# Mutating an antibody against the molybdopterin synthase small subunit

The target was the molybdopterin synthase small subunit from Euryarchaeota: MKITVKYFAFFKEKTGVNQEYIEMCNGKTITELLKIIIEKYNLQDKENIILSLNQEYVKGDVPLHDGDEVALMVPSSGG

The starting binder was an antibody Fv: VH: QITLKESGPTLVKPTQTLTLTCTFSGFSLSTSRLGVSWIRQPPGKALEWLASIYGRDNKLYNPSLKSRLTVTKDTSKNQVVLTMTNMDPVDTATYYCARTKSNYFDYWGQGTLVTVSS VL: DIQMTQSPSSLSTSVGDRVTITCRASQDILKWVAWYQQKPGKAPKLLIYDATTLQSGVASRFSGSGSGTDFTFTISSLQPEDVATYFCQQYLIAPYTFGQGTKLEIK

Predicted starting complex, target first:
Amino acid sequence: MKITVKYFAFFKEKTGVNQEYIEMCNGKTITELLKIIIEKYNLQDKENIILSLNQEYVKGDVPLHDGDEVALMVPSSGG
Amino acid sequence: QITLKESGPTLVKPTQTLTLTCTFSGFSLSTSRLGVSWIRQPPGKALEWLASIYGRDNKLYNPSLKSRLTVTKDTSKNQVVLTMTNMDPVDTATYYCARTKSNYFDYWGQGTLVTVSS
Amino acid sequence: DIQMTQSPSSLSTSVGDRVTITCRASQDILKWVAWYQQKPGKAPKLLIYDATTLQSGVASRFSGSGSGTDFTFTISSLQPEDVATYFCQQYLIAPYTFGQGTKLEIK
């Protein structure tokens, strides 16, 4: 399955891109996608990651589907 | 009201394949965020998550049992089916199906005890 | 796999007492913890999700707190109908693991 990943604020700066496509096996979840992204870009600050799936905030772990859009964001306060 | 009910055999011989059906009402698996999961509890022991299936046919399996498990759905019948191969006496447990919402289980069936013995 | 370790394994106390049960995750799971009640011979019932949010229809004497690795479940004033086994569950990543349970009894 092909997932569109959008990067905002800190993540846009760290990855150097606004978005990319990530290919994953069927049956993978958003937490597994996040692990791939963390490893690819050597990200270390996991505590400040806000995720959305198709413009809806993610709580816990959710399955992904072909063509899904995932956004990585930071809390607005930065804190 | 939201209900789930497990059905299938209560006694299975070692090496046989177990097939359990979860029939549910009060919700549909047509949404991408709702699912049905199978969880088992051996007598006097902890709960163990087995598998989940979601409305977009996303399937998740416990890695320790993945080679033995298959989960399928029939959305028109509001049914989810679990198949578990090569049953062993250690698989004796109460098997539950439960609605999965954000990967926690908000409504559970009553459970069905499956005994595996010769 | 993320291990969920509960403490205590059993507890005996009096009606009206405050009950506290803890759950420790082997890794940071943010707030992705649920708490369940299971009465003998019955299916589990969801009480709390997202560490602190009370499920609809659940009595207000039940509460949860914590984040990261340390989580607490509390009954503010124990009632006779609260005799059950309680357990936590993480849902950050599969396999979605459960604590071993805490058996609560009345003296």

Heavy- and light-chain residues carry the prefixes H: and L:, and target residues have none. Numbering runs sequentially along each chain. All structures and changes in binding were computed, and none was measured.

The site centered on the target loop from E56 to H65. Within it, D61 hydrogen-bonded to L:Y96 and, through its backbone, to H:N103 and L:Y91. CDR-H2 lay against P63, H65 and D68, H:R33 reached L53 and E56, and CDR-L3 met the helix residue T31. Each variant was built on and compared with the baseline, the best design up to that point.

1. L:Y96→S, in CDR-L3, was predicted to destabilize the complex severely. The tyrosine had both packed against D61 and hydrogen-bonded to it. Serine keeps a hydroxyl but was probably too short to span that distance. The variant had no reliable pose, so its contacts could not be read.

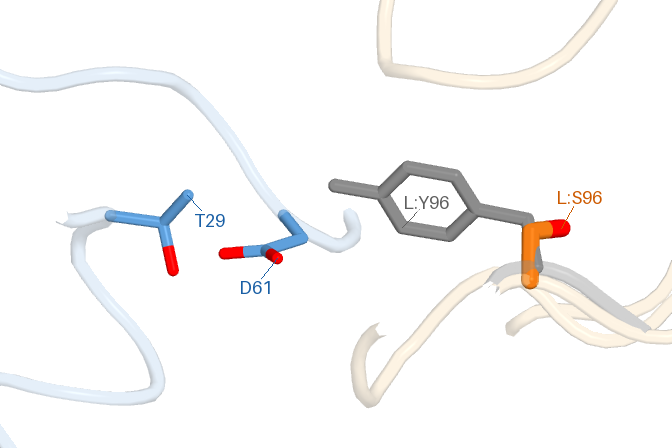
L:Y96→S overlaid on the baseline pose, with the old side chain in gray, the new one in orange, and target residues T29 and D61 in blue. Here and below, any dashes link polar atoms that lie close in one sampled model; only those that persist from model to model count as bonds in the text.

2. H:N58→H/H:N103→G, in CDR-H2 and CDR-H3, ranked far lower. H:N58 had rested on P63 and hydrogen-bonded to the L64 backbone, while H:N103 had bonded to the D61 backbone. Such bonds depend on precise geometry, but the binder's placement became uncertain, and this pair alone could not show which mutation was responsible.

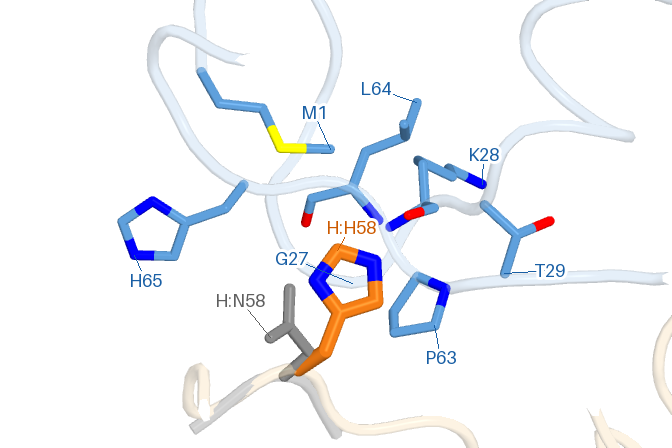
H:N58→H overlaid on the baseline pose, near T29, P63, L64 and H65.

3. With H:R33→Y, in CDR-H1, predicted binding was much weaker. Arginine had lain against L53 and E56, hydrogen-bonding to the backbone of the first and forming a salt bridge with the second. No dependable pose emerged for tyrosine, whose large, rigid ring may have fitted poorly where a flexible chain had been.

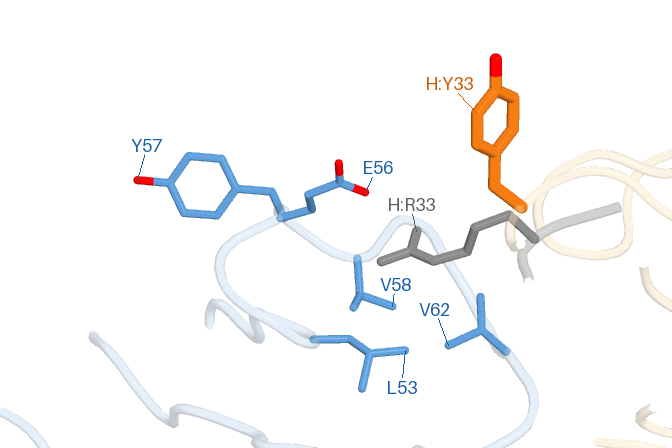
H:R33→Y beside L53, E56, Y57 and V58.

4. L:L30→W, in CDR-L1, was computed to be favorable and entered the baseline. Leucine had made no consistent contact with the target, whereas tryptophan packed against L34 in the helix. The broad indole probably reached nonpolar surface that leucine could not. Elsewhere, H:S102 came to rest against G60.

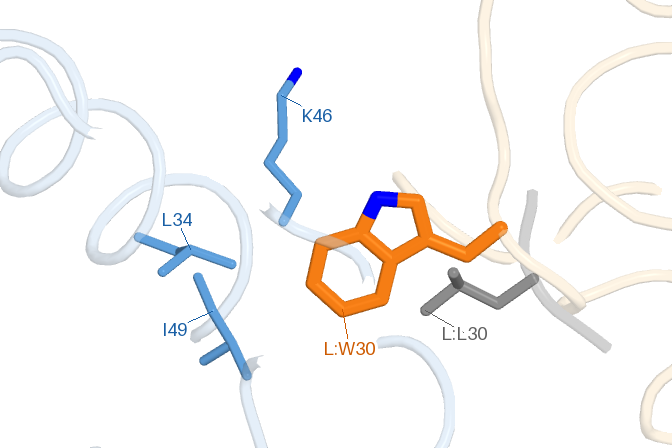
L:L30→W with L34, K46 and I49.

5. H:K101→D/H:N103→G, both in CDR-H3, ranked higher, and the pair was carried forward. Lysine had lacked a steady partner, while aspartate formed a salt bridge with K59. Glycine gave up the asparagine's hydrogen bond and only grazed D61. Nearby, H:S102 gained packing on K59 and a backbone-to-backbone hydrogen bond with D61, and H:R33 met V58. Meanwhile, L:D50 lost its salt bridge to K59, and L:Y91 its backbone bond to D61. Reversing the charge near K59 plausibly helped, and glycine may have let the loop settle, but neither mutation was tested alone.

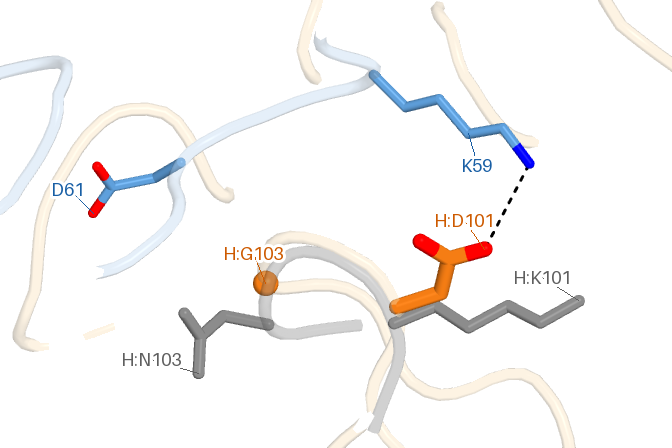
H:K101→D/H:N103→G with K59 and D61.

6. H:S102→E, in CDR-H3, left the antibody far less likely to bind, by the model. Serine had fitted against K59 and G60 while its backbone bonded to that of D61. Glutamate might seem a natural partner for K59, but it also brings bulk and a negative charge toward D61. Without a trustworthy pose, either remained a possible cause.

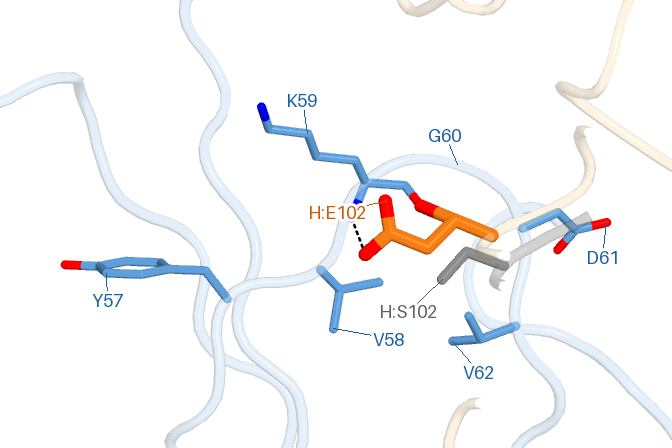
H:S102→E against the target loop from Y57 to V62.

7. H:S102→Y was computed to be strongly unfavorable. The serine's close fit along K59, G60 and D61 gave way to an uncertain placement. Since tyrosine is neutral, lack of room was a simpler explanation than charge for both this result and the preceding one.

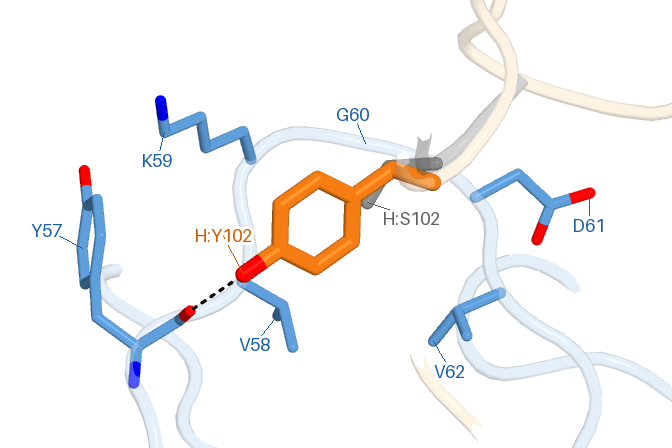
H:S102→Y near K59, G60 and D61.

8. Predicted binding fell sharply with L:L92→S, in CDR-L3. Leucine had hydrogen-bonded to T31 through its backbone and also packed against it. Serine could in principle keep the backbone bond, so the leucine side chain probably mattered for packing or loop shape. The modelled complex was too uncertain to confirm this.

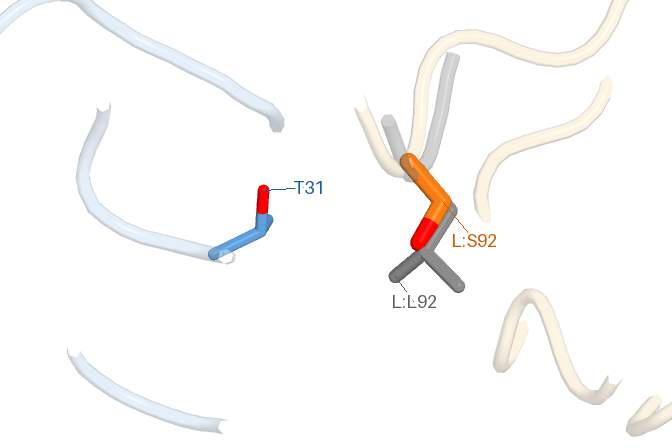
L:L92→S next to T31.

9. L:W30→F, in CDR-L1, ranked far below the baseline. Tryptophan had by then been touching both L34 and K46, and phenylalanine kept only L34. An aromatic ring alone was apparently insufficient: the larger indole seemed necessary to span from the helix to the neighboring loop.

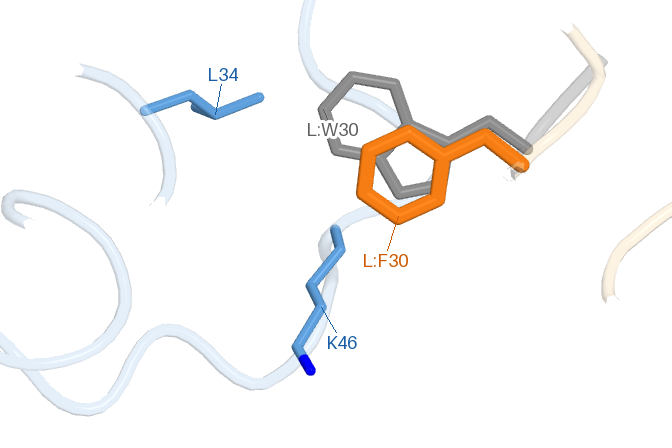
L:W30→F with L34 and K46.

10. H:G103→E, in CDR-H3, was predicted to destabilize the complex greatly. Glycine had made only glancing contact with D61, and the glutamate variant could not be placed reliably. A long acidic side chain may have crowded or repelled D61. Even a position with little direct contact could therefore be sensitive to mutation.

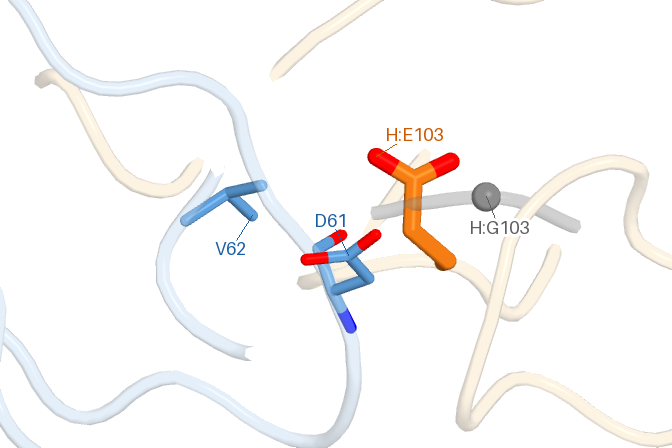
H:G103→E beside D61 and V62.

11. H:Y54→F/H:R56→G, both in CDR-H2, gave much weaker predicted binding. Tyrosine had packed on P63, and arginine had lain against H65 while forming a salt bridge with D68. The new contacts were unresolved. Phenylalanine retains the ring whereas glycine removes the whole side chain, making the arginine's loss the likelier cause, although the pair did not separate the two.

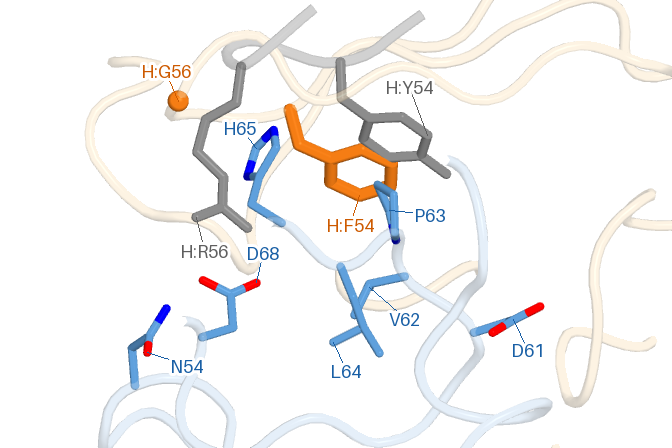
H:Y54→F/H:R56→G with P63, H65 and D68.

12. H:R33→H, in CDR-H1, was predicted to stabilize the complex and joined the baseline. Arginine had been hydrogen-bonding to the backbones of L53, E56 and Y57 and packing on E56 and V58. Histidine kept only the V58 contact, while H:L60 gained packing on P63 and L:W30 on I38. The local losses did not explain the improvement, but the compact ring may have allowed closer seating elsewhere.

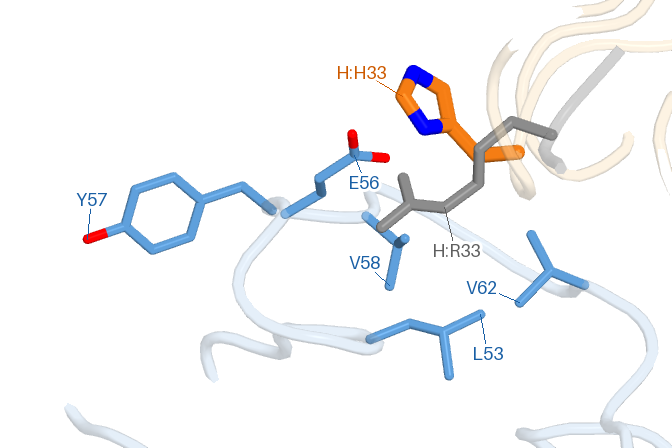
H:R33→H among L53, E56, Y57 and V58.

13. H:S102→D, in CDR-H3, ranked much lower. No credible pose replaced the serine's contacts with K59, G60 and D61. Aspartate is shorter than glutamate or tyrosine but still larger than serine, so the result again suggested a tight space, perhaps compounded by repulsion from D61.

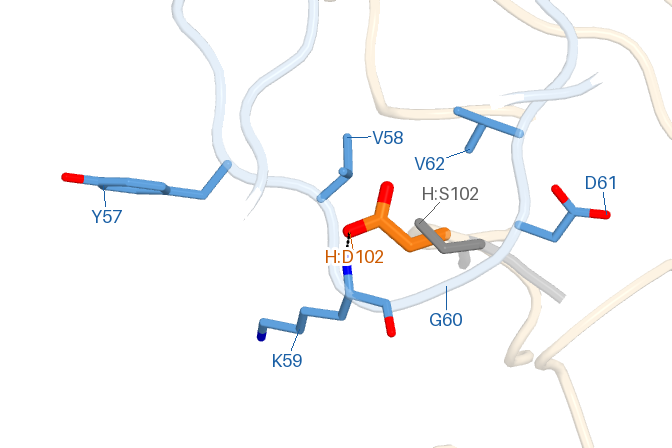
H:S102→D alongside K59, G60 and D61.

14. H:H33→G, in CDR-H1, made binding far less likely, by the model. Histidine had rested against V58, and glycine has no side chain to do so. Although the pose was uncertain, the series at this position suggested a need for intermediate size, with enough bulk to meet V58 but less than arginine or tyrosine.

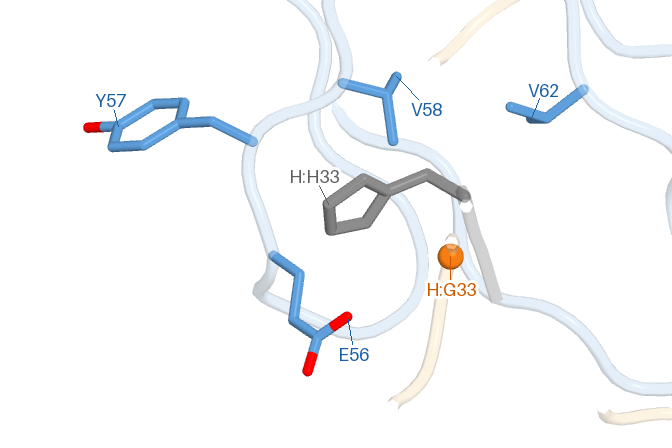
H:H33→G overlaid on the baseline pose, near E56, Y57, V58 and V62.

15. H:N58→F/L:W30→L, in CDR-H2 and CDR-L1, was computed to be highly unfavorable. Phenylalanine kept the P63 contact and spread onto G27, K28 and T29, but lost the asparagine's hydrogen bonds to H65 and the L64 backbone. Leucine held K46 but released L34 and I38. Packing also disappeared between H:H33 and V58, H:L60 and P63, and L:K31 and E47. Variant 4 suggested that removing the tryptophan was part of the cost, while the phenylalanine's share remained unknown.

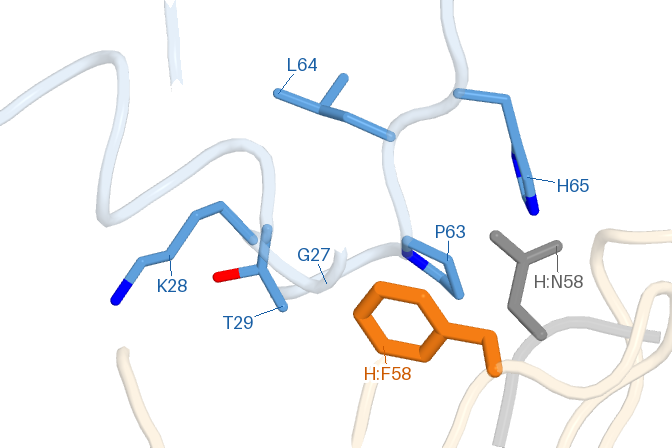
H:N58→F with G27 to T29 and P63 to H65.

16. With L:Y96→F, in CDR-L3, predicted binding was far weaker. The ring still packed on D61, but the hydrogen bond went with the hydroxyl. H:S102 traded its backbone bond with D61 for a bond to the K59 backbone, and K59 also gained a salt bridge with L:D50 and packing from L:Y91. H:N58 lost its bond to H65, and L:K31 its contact with E47. Together with variant 1, this implied that D61 needed a hydroxyl held at the full reach of the ring.

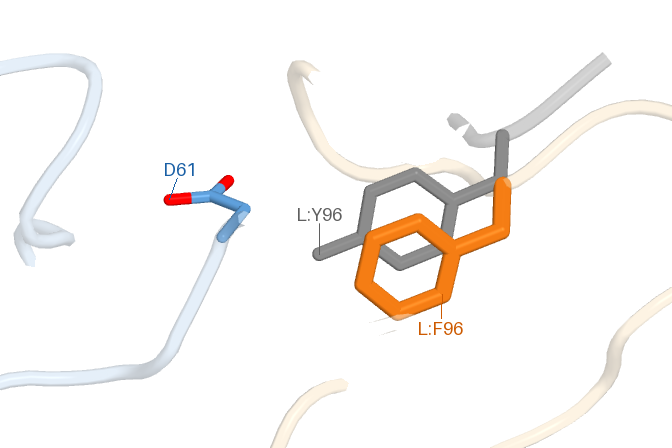
L:Y96→F next to D61.

17. H:R56→N, in CDR-H2, ranked far lower. Asparagine preserved both the packing and the hydrogen bond with H65, but the salt bridge to D68 was gone. That selective loss pointed to arginine's length and positive charge as the important features here.

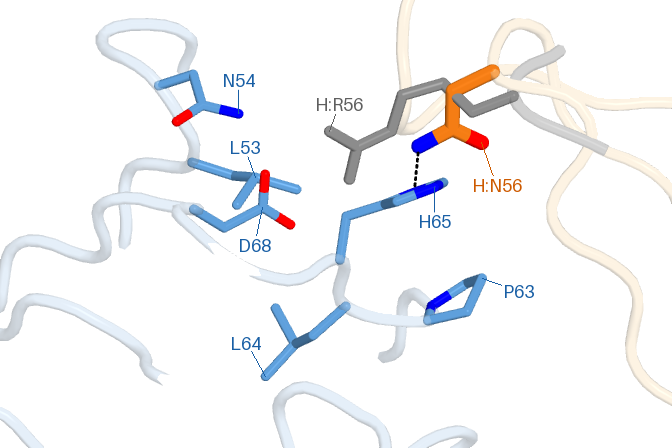
H:R56→N with N54, H65 and D68.

The best design combined H:R33→H/H:K101→D/H:N103→G/L:L30→W, from variants 4, 5 and 12. It ranked far above the start, and its interface was predicted with confidence.

Its sequence was: VH: QITLKESGPTLVKPTQTLTLTCTFSGFSLSTSHLGVSWIRQPPGKALEWLASIYGRDNKLYNPSLKSRLTVTKDTSKNQVVLTMTNMDPVDTATYYCARTDSGYFDYWGQGTLVTVSS VL: DIQMTQSPSSLSTSVGDRVTITCRASQDIWKWVAWYQQKPGKAPKLLIYDATTLQSGVASRFSGSGSGTDFTFTISSLQPEDVATYFCQQYLIAPYTFGQGTKLEIK

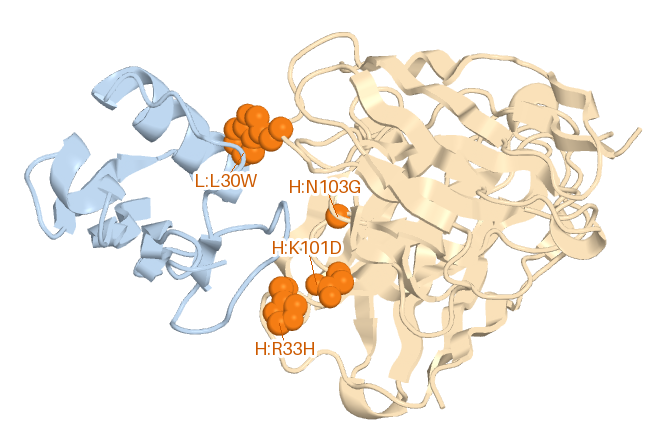
The whole final complex, with the target in pale blue, the binder in pale orange, and side chains that differ from the start as orange spheres.

The predictions favored a binder that fitted closely around the target's K59, G60 and D61. That meant tyrosine at L:96, offering both ring and hydroxyl to D61, and a small serine at H:102, bonded backbone to backbone with the same residue. H:D101 and H:G103 were favored as a pair, although the aspartate's salt bridge to K59 was not among the final contacts.

Around that center, the model preferred tryptophan at L:30 to cover L34, I38 and K46, leucine at L:92 against T31, a compact histidine at H:33 against V58, and arginine at H:56 to reach D68. H:Y54 on P63 and the hydrogen-bonding H:N58 also appeared worth keeping, though each was mutated only alongside another position.

The predictions argued against larger or acidic side chains at H:102, glutamate at H:103, and tyrosine or glycine at H:33. They also warned against seemingly conservative swaps to phenylalanine at L:30 and L:96, where this target appeared to need the full breadth of an indole and the hydroxyl of a tyrosine.